# Mutating a nanobody against uracil phosphoribosyltransferase

The target is uracil phosphoribosyltransferase: MDITVVEHPLARHYLTILRDKDTAPESFRETTRRLCYLLLTEATARTPLAEGTVTTPLADTPGYRLAHQMVAVPVLRAGLGLLDAVLDLLPDVKVGYAGVARDEETALPQEYYYKIPDLSDSQVLILEPMLATGGSLSWAIEKVKGSGATDITAICVVAAPEGVKRINNDHPDVRIVAAGLDEGLNDHFYIVPGLGDMGDRLFGTY

Starting nanobody (numbered sequentially, as is the target): DVQLVESGGGLVQPGGSLRLSCAASESIYRALMEAWYRQGPGEQRELVAVIILQRYIDYADSVKGRFTISRDNAKNMVYLLMSNLRPEDTAVYYCNRDDRKPWGQGTQVTVSS

Co-folded model of the target and the binder:
């Protein structure tokens, strides 16, 4: 399996708080934001830089800026929980929005609202907190590839081996960064030990 | 449950203005995303304007500079001020918070000379 698991002591601390069933939604949101800074640090560790010169009040010196436009694509609804940290760390990031609903007649996925900019020449961060079966993430990867993306990283809080293997097979060019790789999925396709339903925990919809 | 009701639509001439309102019954927690969408005849629903984390605002390119999304925290209201309206803005407009279902009935905006 090809996945990067962030092993920083603070990431382990924050993930424990998210796993705790008694963590209230507001604390859950704040802890998710804090954990996401660590995930973003790992996800951008090899981000290309453009070299140039910057002028300090005293002298010219070599400087470095991001070489490409950064774009964040939260997989709605749970991906919104990661977006706060992305906007803070990367203030010039553009945000793509992709939502999917089940067609009531066919039970097939149907996108019904999205705003995705042209992604040719962008570095794309897909925000998918719960990589369970890999279905939602695979769908999001296809959408961003359809808009020209070639540099794609998925940022997850927890992942199941089933979902990781699916993405590695279907999209071997996509890098996965997570805070935890858990045991697997239960009979209801929840990640175990997991942290429950990320959307419900973030929004208080139990 | 939170119920969202859109209002403020109507028939206007090109170049006119309308203010759409989104009333919510309540919110126990702060929404992460508050948005206006629209759906024209035979079209897919599209995002028009969004407030993320009650501070980050973005617009569809087709409405930038003409539409303004805002909120009134005390009344728990979200608004869409539409200025310099064009015939292509004709659609049913919907508000939504945190991608909750079900969607409301929307409010019809018709721009015609």
């Amino acid at each position: 399996m090809d996945i990067t698991v962030v092993e920083h002591p603070l990431a382990r601390h924050y993930l424990t708080i998210l796993r705790d069933k008694d963590t209230a939604p507001e604390s859950f949101r704040e802890t998710t934001r804090r954990l996401c800074y660590l995930l973003l640090t790992e996800a951008t560790a090899r981000t290309p830089l453009a070299e140039g010169t910057v002028t300090t009040p005293l002298a010219d010196t070599p400087g470095y800026r991001l070489a490409h436009q950064m774009v964040a694509v939260p997989v709605l609804r749970a991906g919104l929980g990661l977006l706060d940290a992305v906007l803070d760390l990367l203030p010039d990031v553009k945000v793509g929005y992709a939502g999917v609903a089940r067609d009531e007649e066919t039970a097939l996925p149907q996108e019904y609202y999205y705003k995705i900019p042209d992604l040719s020449d962008s570095q794309v961060l897909i925000l998918e907190p719960m990589l369970a079966t890999g279905g939602s993430l695979s769908w999001a990867i296809e959408k961003v590839k359809g808009s020209g993306a070639t540099d794609i990283t998925a940022i997850c809080v927890v992942a199941a081996p089933e979902g990781v293997k699916r993405i590695n097979n279907d999209h071997p060019d996509v890098r996965i960064v997570a805070a935890g790789l858990d045991e697997g999925l239960n009979d209801h396709f929840y990640i175990v030990p997991g942290l429950g339903d990320m959307g419900d925990r973030l929004f208080g919809t139990y | 449950d939170v119920q969202l009701v859109e209002s403020g639509g109507g028939l206007v001439q090109p170049g006119g203005s309308l203010r759409l309102s989104c009333a919510a019954s309540e919110s126990i927690y702060r929404a992460l995303m508050e948005a206006w969408y629209r759906q024209g005849p035979g079209e897919q629903r599209e995002l028009v304007a969004v407030i993320i984390l009650q501070r980050y605002i973005d617009y569809a390119d087709s409405v930038k500079g003409r539409f303004t999304i805002s909120r009134d925290n005390a009344k728990n209201m979200v608004y869409l001020l539409m200025s310099n309206l064009r015939p292509e803005d004709t659609a049913v407009y919907y508000c939504n918070r945190d991608d909750r279902k079900p969607w409301g009935q929307g409010t019809q905006v018709t721009v015609s000379s």

All structures and binding outcomes here are computed, and confirming them would take experiments.

## Step 1: Y29N, D58L and R100S

Q: Might the Y29N, D58L and R100S variant be expected to bind more poorly than the starting design, our first reference?

A: Yes, poorer binding is expected. In the reference, binder D58 forms a salt bridge with target K115, Y29 grazes target F203, and R100 sits near the like charge of target R77. The variant cannot be placed reliably, and no single mutation can be blamed. The reference changes only when a variant beats it.

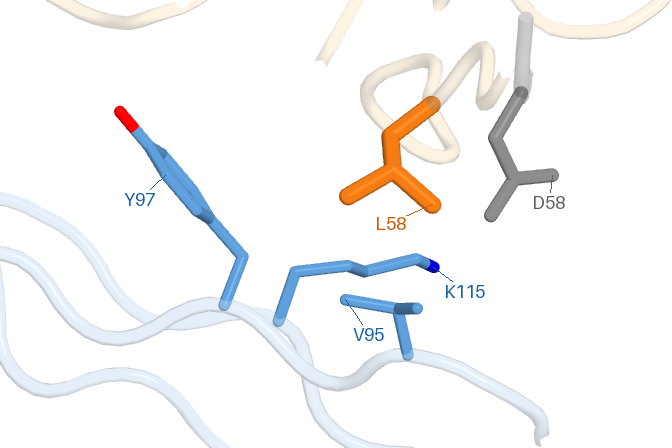
D58L beside target V95, Y97 and K115, with the old side chain gray, the new one orange and target residues blue. Dashes in these pictures mark polar contacts in a single prediction; only those that persist from model to model count as bonds in the text.

## Step 2: D58P, D98W and D99E

Q: Is binding preserved, improved or reduced following D58P, D98W and D99E?

A: Predicted binding is greatly reduced. In the reference's CDR3, D98 rests against target F203, while D99 contacts target R77 and hydrogen-bonds to target Y112. No dependable complex emerges. Tryptophan may crowd the interface and proline may strain CDR2, but their effects cannot be separated.

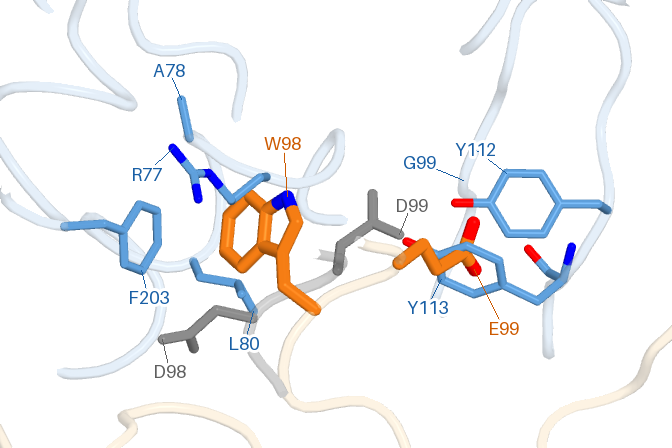
D99E and D98W, overlaid on the reference pose, near target R77, Y112 and F203.

## Step 3: D58L

Q: Does D58L alone damage the interface?

A: Yes, predicted binding suffers, and the binder's placement becomes uncertain. Leucine can neither pair with target K115 nor accept a side-chain hydrogen bond, which suggests that this CDR2 position prefers a polar group.

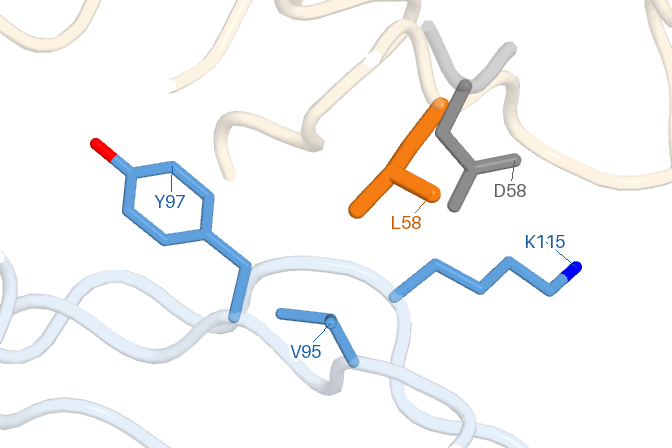
D58L with target V95, Y97 and K115.

## Step 4: Y29R

Q: Does Y29R make the binder less effective?

A: No, it should be about equally effective, so the reference stays. This CDR1 tyrosine only brushes target F203, and the arginine finds no lasting partner. There appears to be little contact to lose.

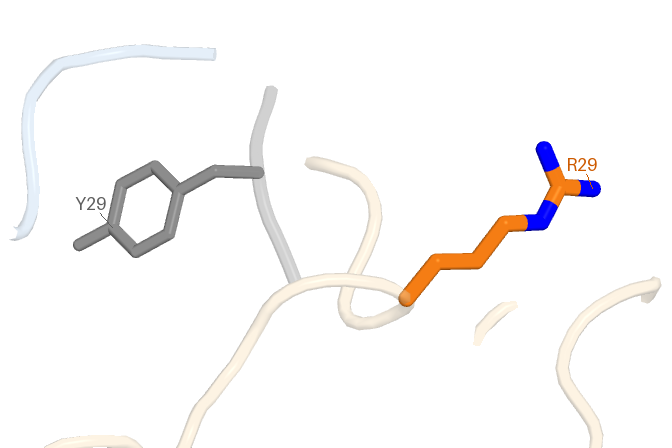
Y29R, with the old binder overlaid on the new pose and no target residue close enough to draw.

## Step 5: R30F, L32N and Y59L

Q: How does the R30F, L32N and Y59L variant compare with the reference in affinity?

A: It is predicted to fall far short, with no trustworthy pose. In the reference, binder L32 nestles against target R29, L80 and F203, while binder R30 and Y59 make backbone hydrogen bonds with target R29 and K115, respectively. A polar asparagine plausibly suits the greasy patch poorly, though the other mutations may contribute.

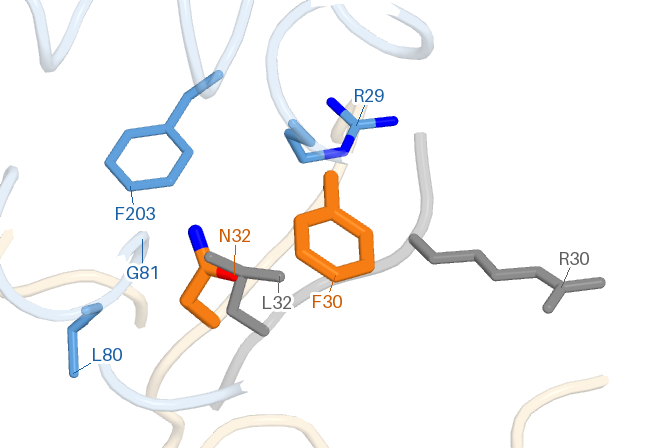
L32N and R30F near target R29, L80, G81 and F203.

## Step 6: R55K, D98Q and D99F

Q: Does binding rise after R55K, D98Q and D99F?

A: No, computed binding falls sharply. Binder R55 in CDR2 forms a salt bridge with target D84, and lysine keeps the charge but alters its reach. Replacing both CDR3 aspartates also removes negative charge from a loop touching target R77. Either could matter, but the modelled complex is too uncertain to tell.

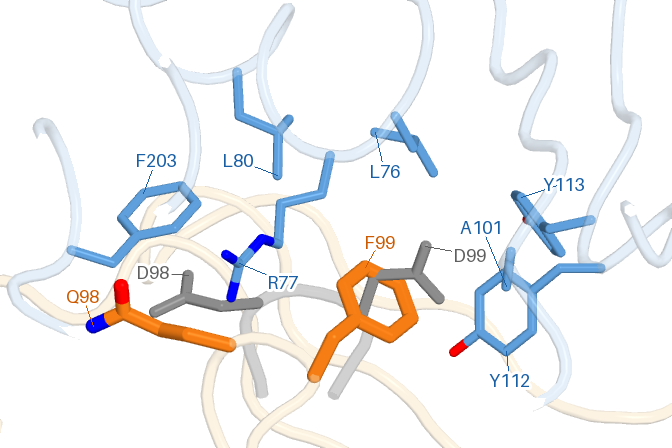
D99F and D98Q near target L76, R77, Y112 and F203.

## Step 7: R30D

Q: Might R30D be expected to weaken binding?

A: No, binding should be similar, and the mutation is not kept. This CDR1 position retains its backbone hydrogen bond with target R29 and adds a salt bridge to it. The cost of drawing both charges out of water may offset their attraction.

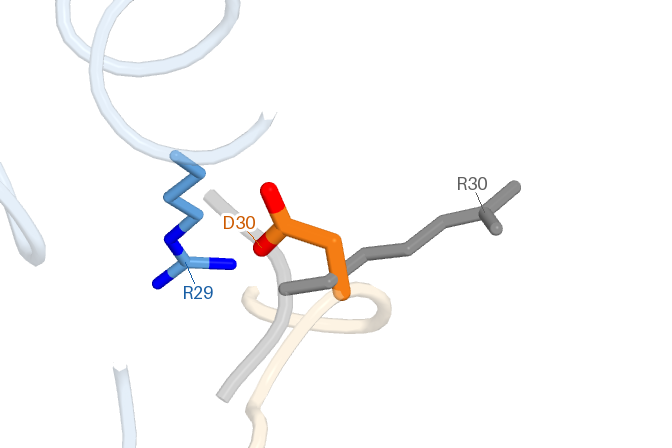
R30D beside target R29.

## Step 8: Y56R

Q: Is binding preserved, improved or reduced following Y56R?

A: It is predicted to improve, and this variant becomes the reference. The CDR2 tyrosine has no consistent contact, whereas arginine hydrogen-bonds to the backbone of target V93. Its long reach probably supplies a new anchor. Binder D58 meanwhile loses its salt bridge with target K115, so that pairing seems dispensable and may not fully explain step 3.

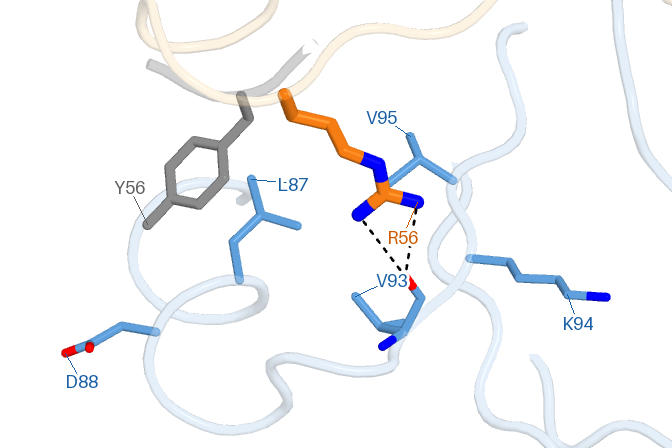
Y56R near target L87, D88, V93, K94 and V95.

## Step 9: L32D, D98A and D99E

Q: Can you tell whether L32D, D98A and D99E damage the interface?

A: Yes, predicted binding suffers badly. Binder position 32 keeps target F203 but loses target R29 and L80, and A98 lets go of target F203. E99 presses on target L76 and R77, which aspartate only skims in this reference.

Elsewhere, binder R55 gains target L87, but binder R30, M33 and I52 lose contacts with target R29, L80 and L83, respectively. A charge in the hydrophobic patch may unsettle its neighbours, although L32D is not tested alone.

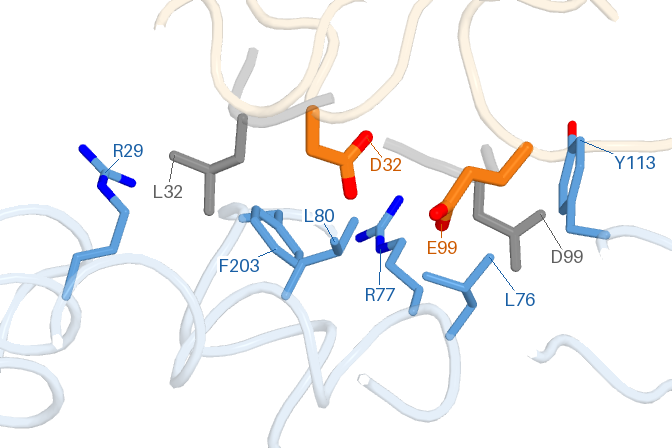
L32D and D99E with target R29, L76, R77, L80 and F203.

## Step 10: L53F

Q: Does L53F render the binder less effective?

A: No, it is modelled as about equally effective, and the reference stands. In CDR2, phenylalanine keeps leucine's contacts with target D84 and L87 and adds target L83, while binder D99 settles against target L76. The extra contact brings no clear benefit.

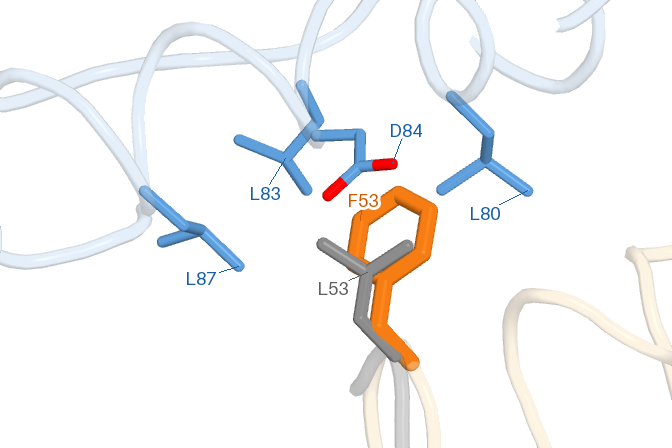
L53F beside target L80, L83, D84 and L87.

## Step 11: Y29W, R55Y and D58G

Q: How does affinity with Y29W, R55Y and D58G compare with the reference?

A: It is expected to be far lower, and no reliable pose is found. In the reference, binder Y29 lies against target R29, R55 pairs with target D84, and D58 now hydrogen-bonds to target Y97. Tyrosine cannot form that salt bridge and glycine has no side chain, so lost polar contacts are a plausible cause.

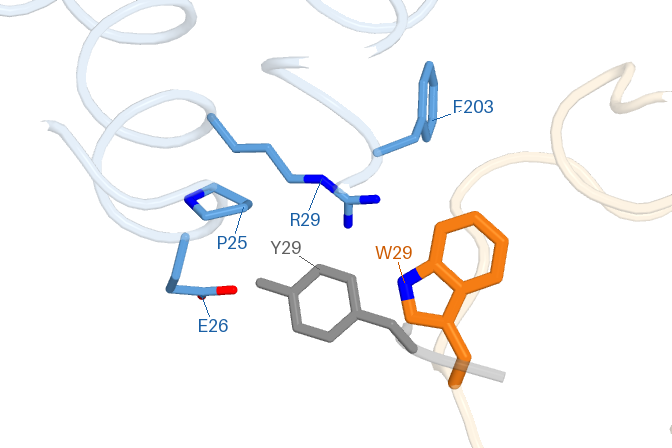
Y29W, overlaid on the reference pose, near target P25, E26, R29 and F203.

## Step 12: L53I, D58G and D99E

Q: Does binding rise after L53I, D58G and D99E?

A: No, predicted binding drops steeply, leaving the new contacts unknown. Isoleucine branches closer to the backbone than leucine and may fit differently against target D84 and L87. Glycine removes the side chain that meets target Y97, and glutamate lengthens the one near target R77. Any of these could contribute.

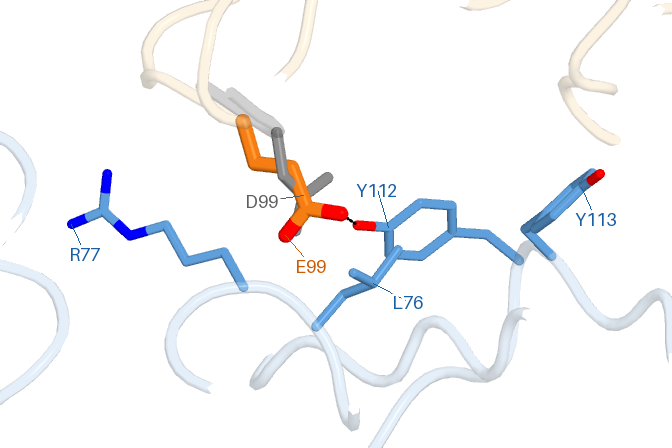
D99E near target L76, R77, Y112 and Y113.

## Step 13: Y29F, L32M and L53F

Q: Might the Y29F, L32M and L53F variant bind more poorly?

A: No, it is expected to bind better, and all three mutations join the reference. Binder F29 extends from target R29 to target P25, E26 and F203. M32 keeps leucine's partners and adds target G81, F53 adds target L83, and D99 again meets target L76.

A less polar ring and a flexible methionine may fit these helices more closely. Since L53F alone changes little, the gain probably involves the CDR1 mutations or the combination.

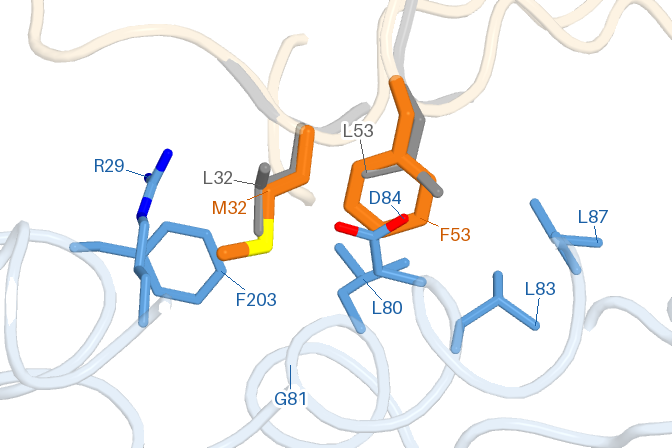
L32M and L53F with target R29, L80, G81, L83, L87 and F203.

## Step 14: F53Y

Q: Is binding preserved, improved or reduced following F53Y?

A: Predicted binding is preserved, and F53 stays. Tyrosine adds a hydrogen bond to the backbone of target L80 but gives up target L87, while binder D99 loses target L76. The gain and losses may cancel.

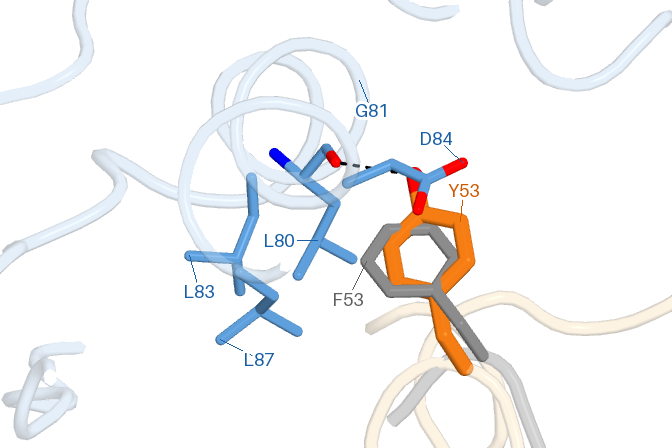
F53Y beside target L80, L83, D84 and L87.

## Step 15: F29W

Q: Does F29W damage the interface?

A: No, binding is predicted to hold, though F29 remains in the reference. Tryptophan still covers target P25, E26 and R29 but no longer touches target F203, suggesting that either ring serves on this helix.

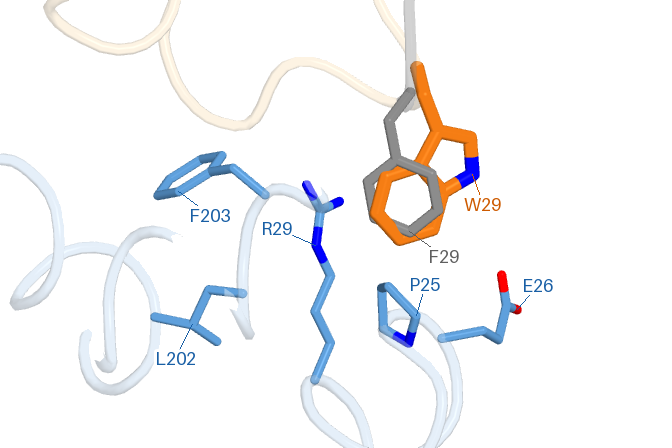
F29W near target P25, E26, R29, L202 and F203.

## Step 16: I52L

Q: Does I52L make the binder less effective?

A: No, it is predicted to be more effective, and the mutation is kept. This CDR2 residue retains target L83, V95 and Y97 and now reaches target L87. Leucine has the same size as isoleucine but branches farther out, which probably fits the hydrophobic surface between helix and strand better.

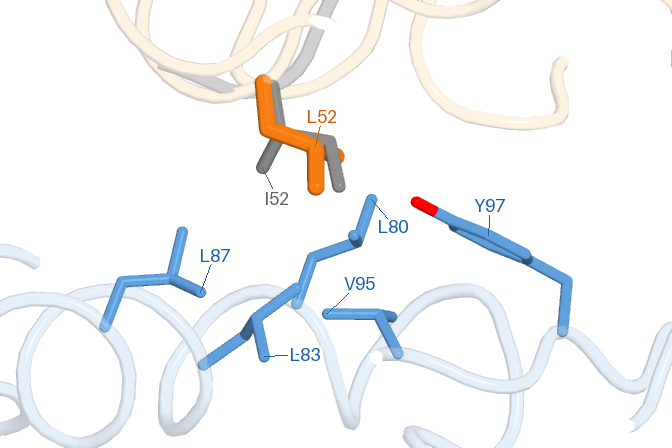
I52L among target L80, L83, L87, V95 and Y97.

## The final design: Y29F, L32M, I52L, L53F and Y56R

The best design has a confidently modelled interface and is predicted to bind far better than the start.

Final sequence: DVQLVESGGGLVQPGGSLRLSCAASESIFRAMMEAWYRQGPGEQRELVAVILFQRRIDYADSVKGRFTISRDNAKNMVYLLMSNLRPEDTAVYYCNRDDRKPWGQGTQVTVSS

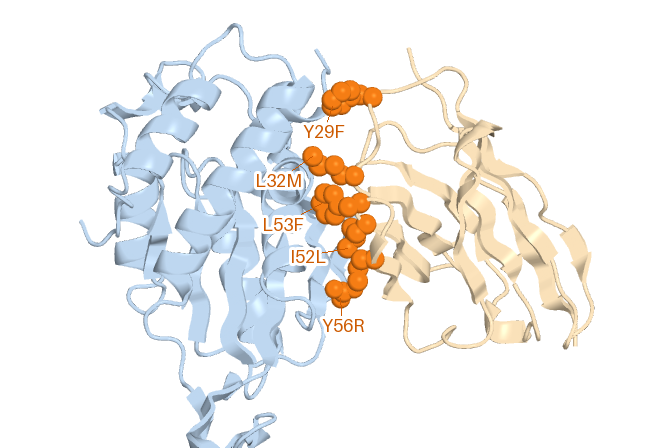
The final complex, with the target pale blue, the binder pale orange and the mutated side chains as orange spheres.

## What this target wants from a binder

The predictions favor hydrophobic side chains around target L80, L83, L87 and F203. Binder L52 helps on its own, while F29, M32 and F53 help as a set. Tryptophan at 29 and tyrosine at 53 are tolerated. Binder M33, L47 and V50 cover target Y97, and Y37 meets target Y113, while K101 and W103 meet target Y112, though none of these is tested by mutation.

Among polar contacts, the predictions favor binder R56 reaching the backbone of target V93, and aspartate over leucine at 58, near target Y97. They also support keeping R55 against target D84 and the CDR3 aspartates at 98 and 99, although that evidence comes only from combined mutations.

With the same caution, they argue against polar or charged residues at binder position 32 and glycine or proline at 58. An added salt bridge or hydrogen bond does not by itself ensure better predicted binding, as R30D and F53Y show.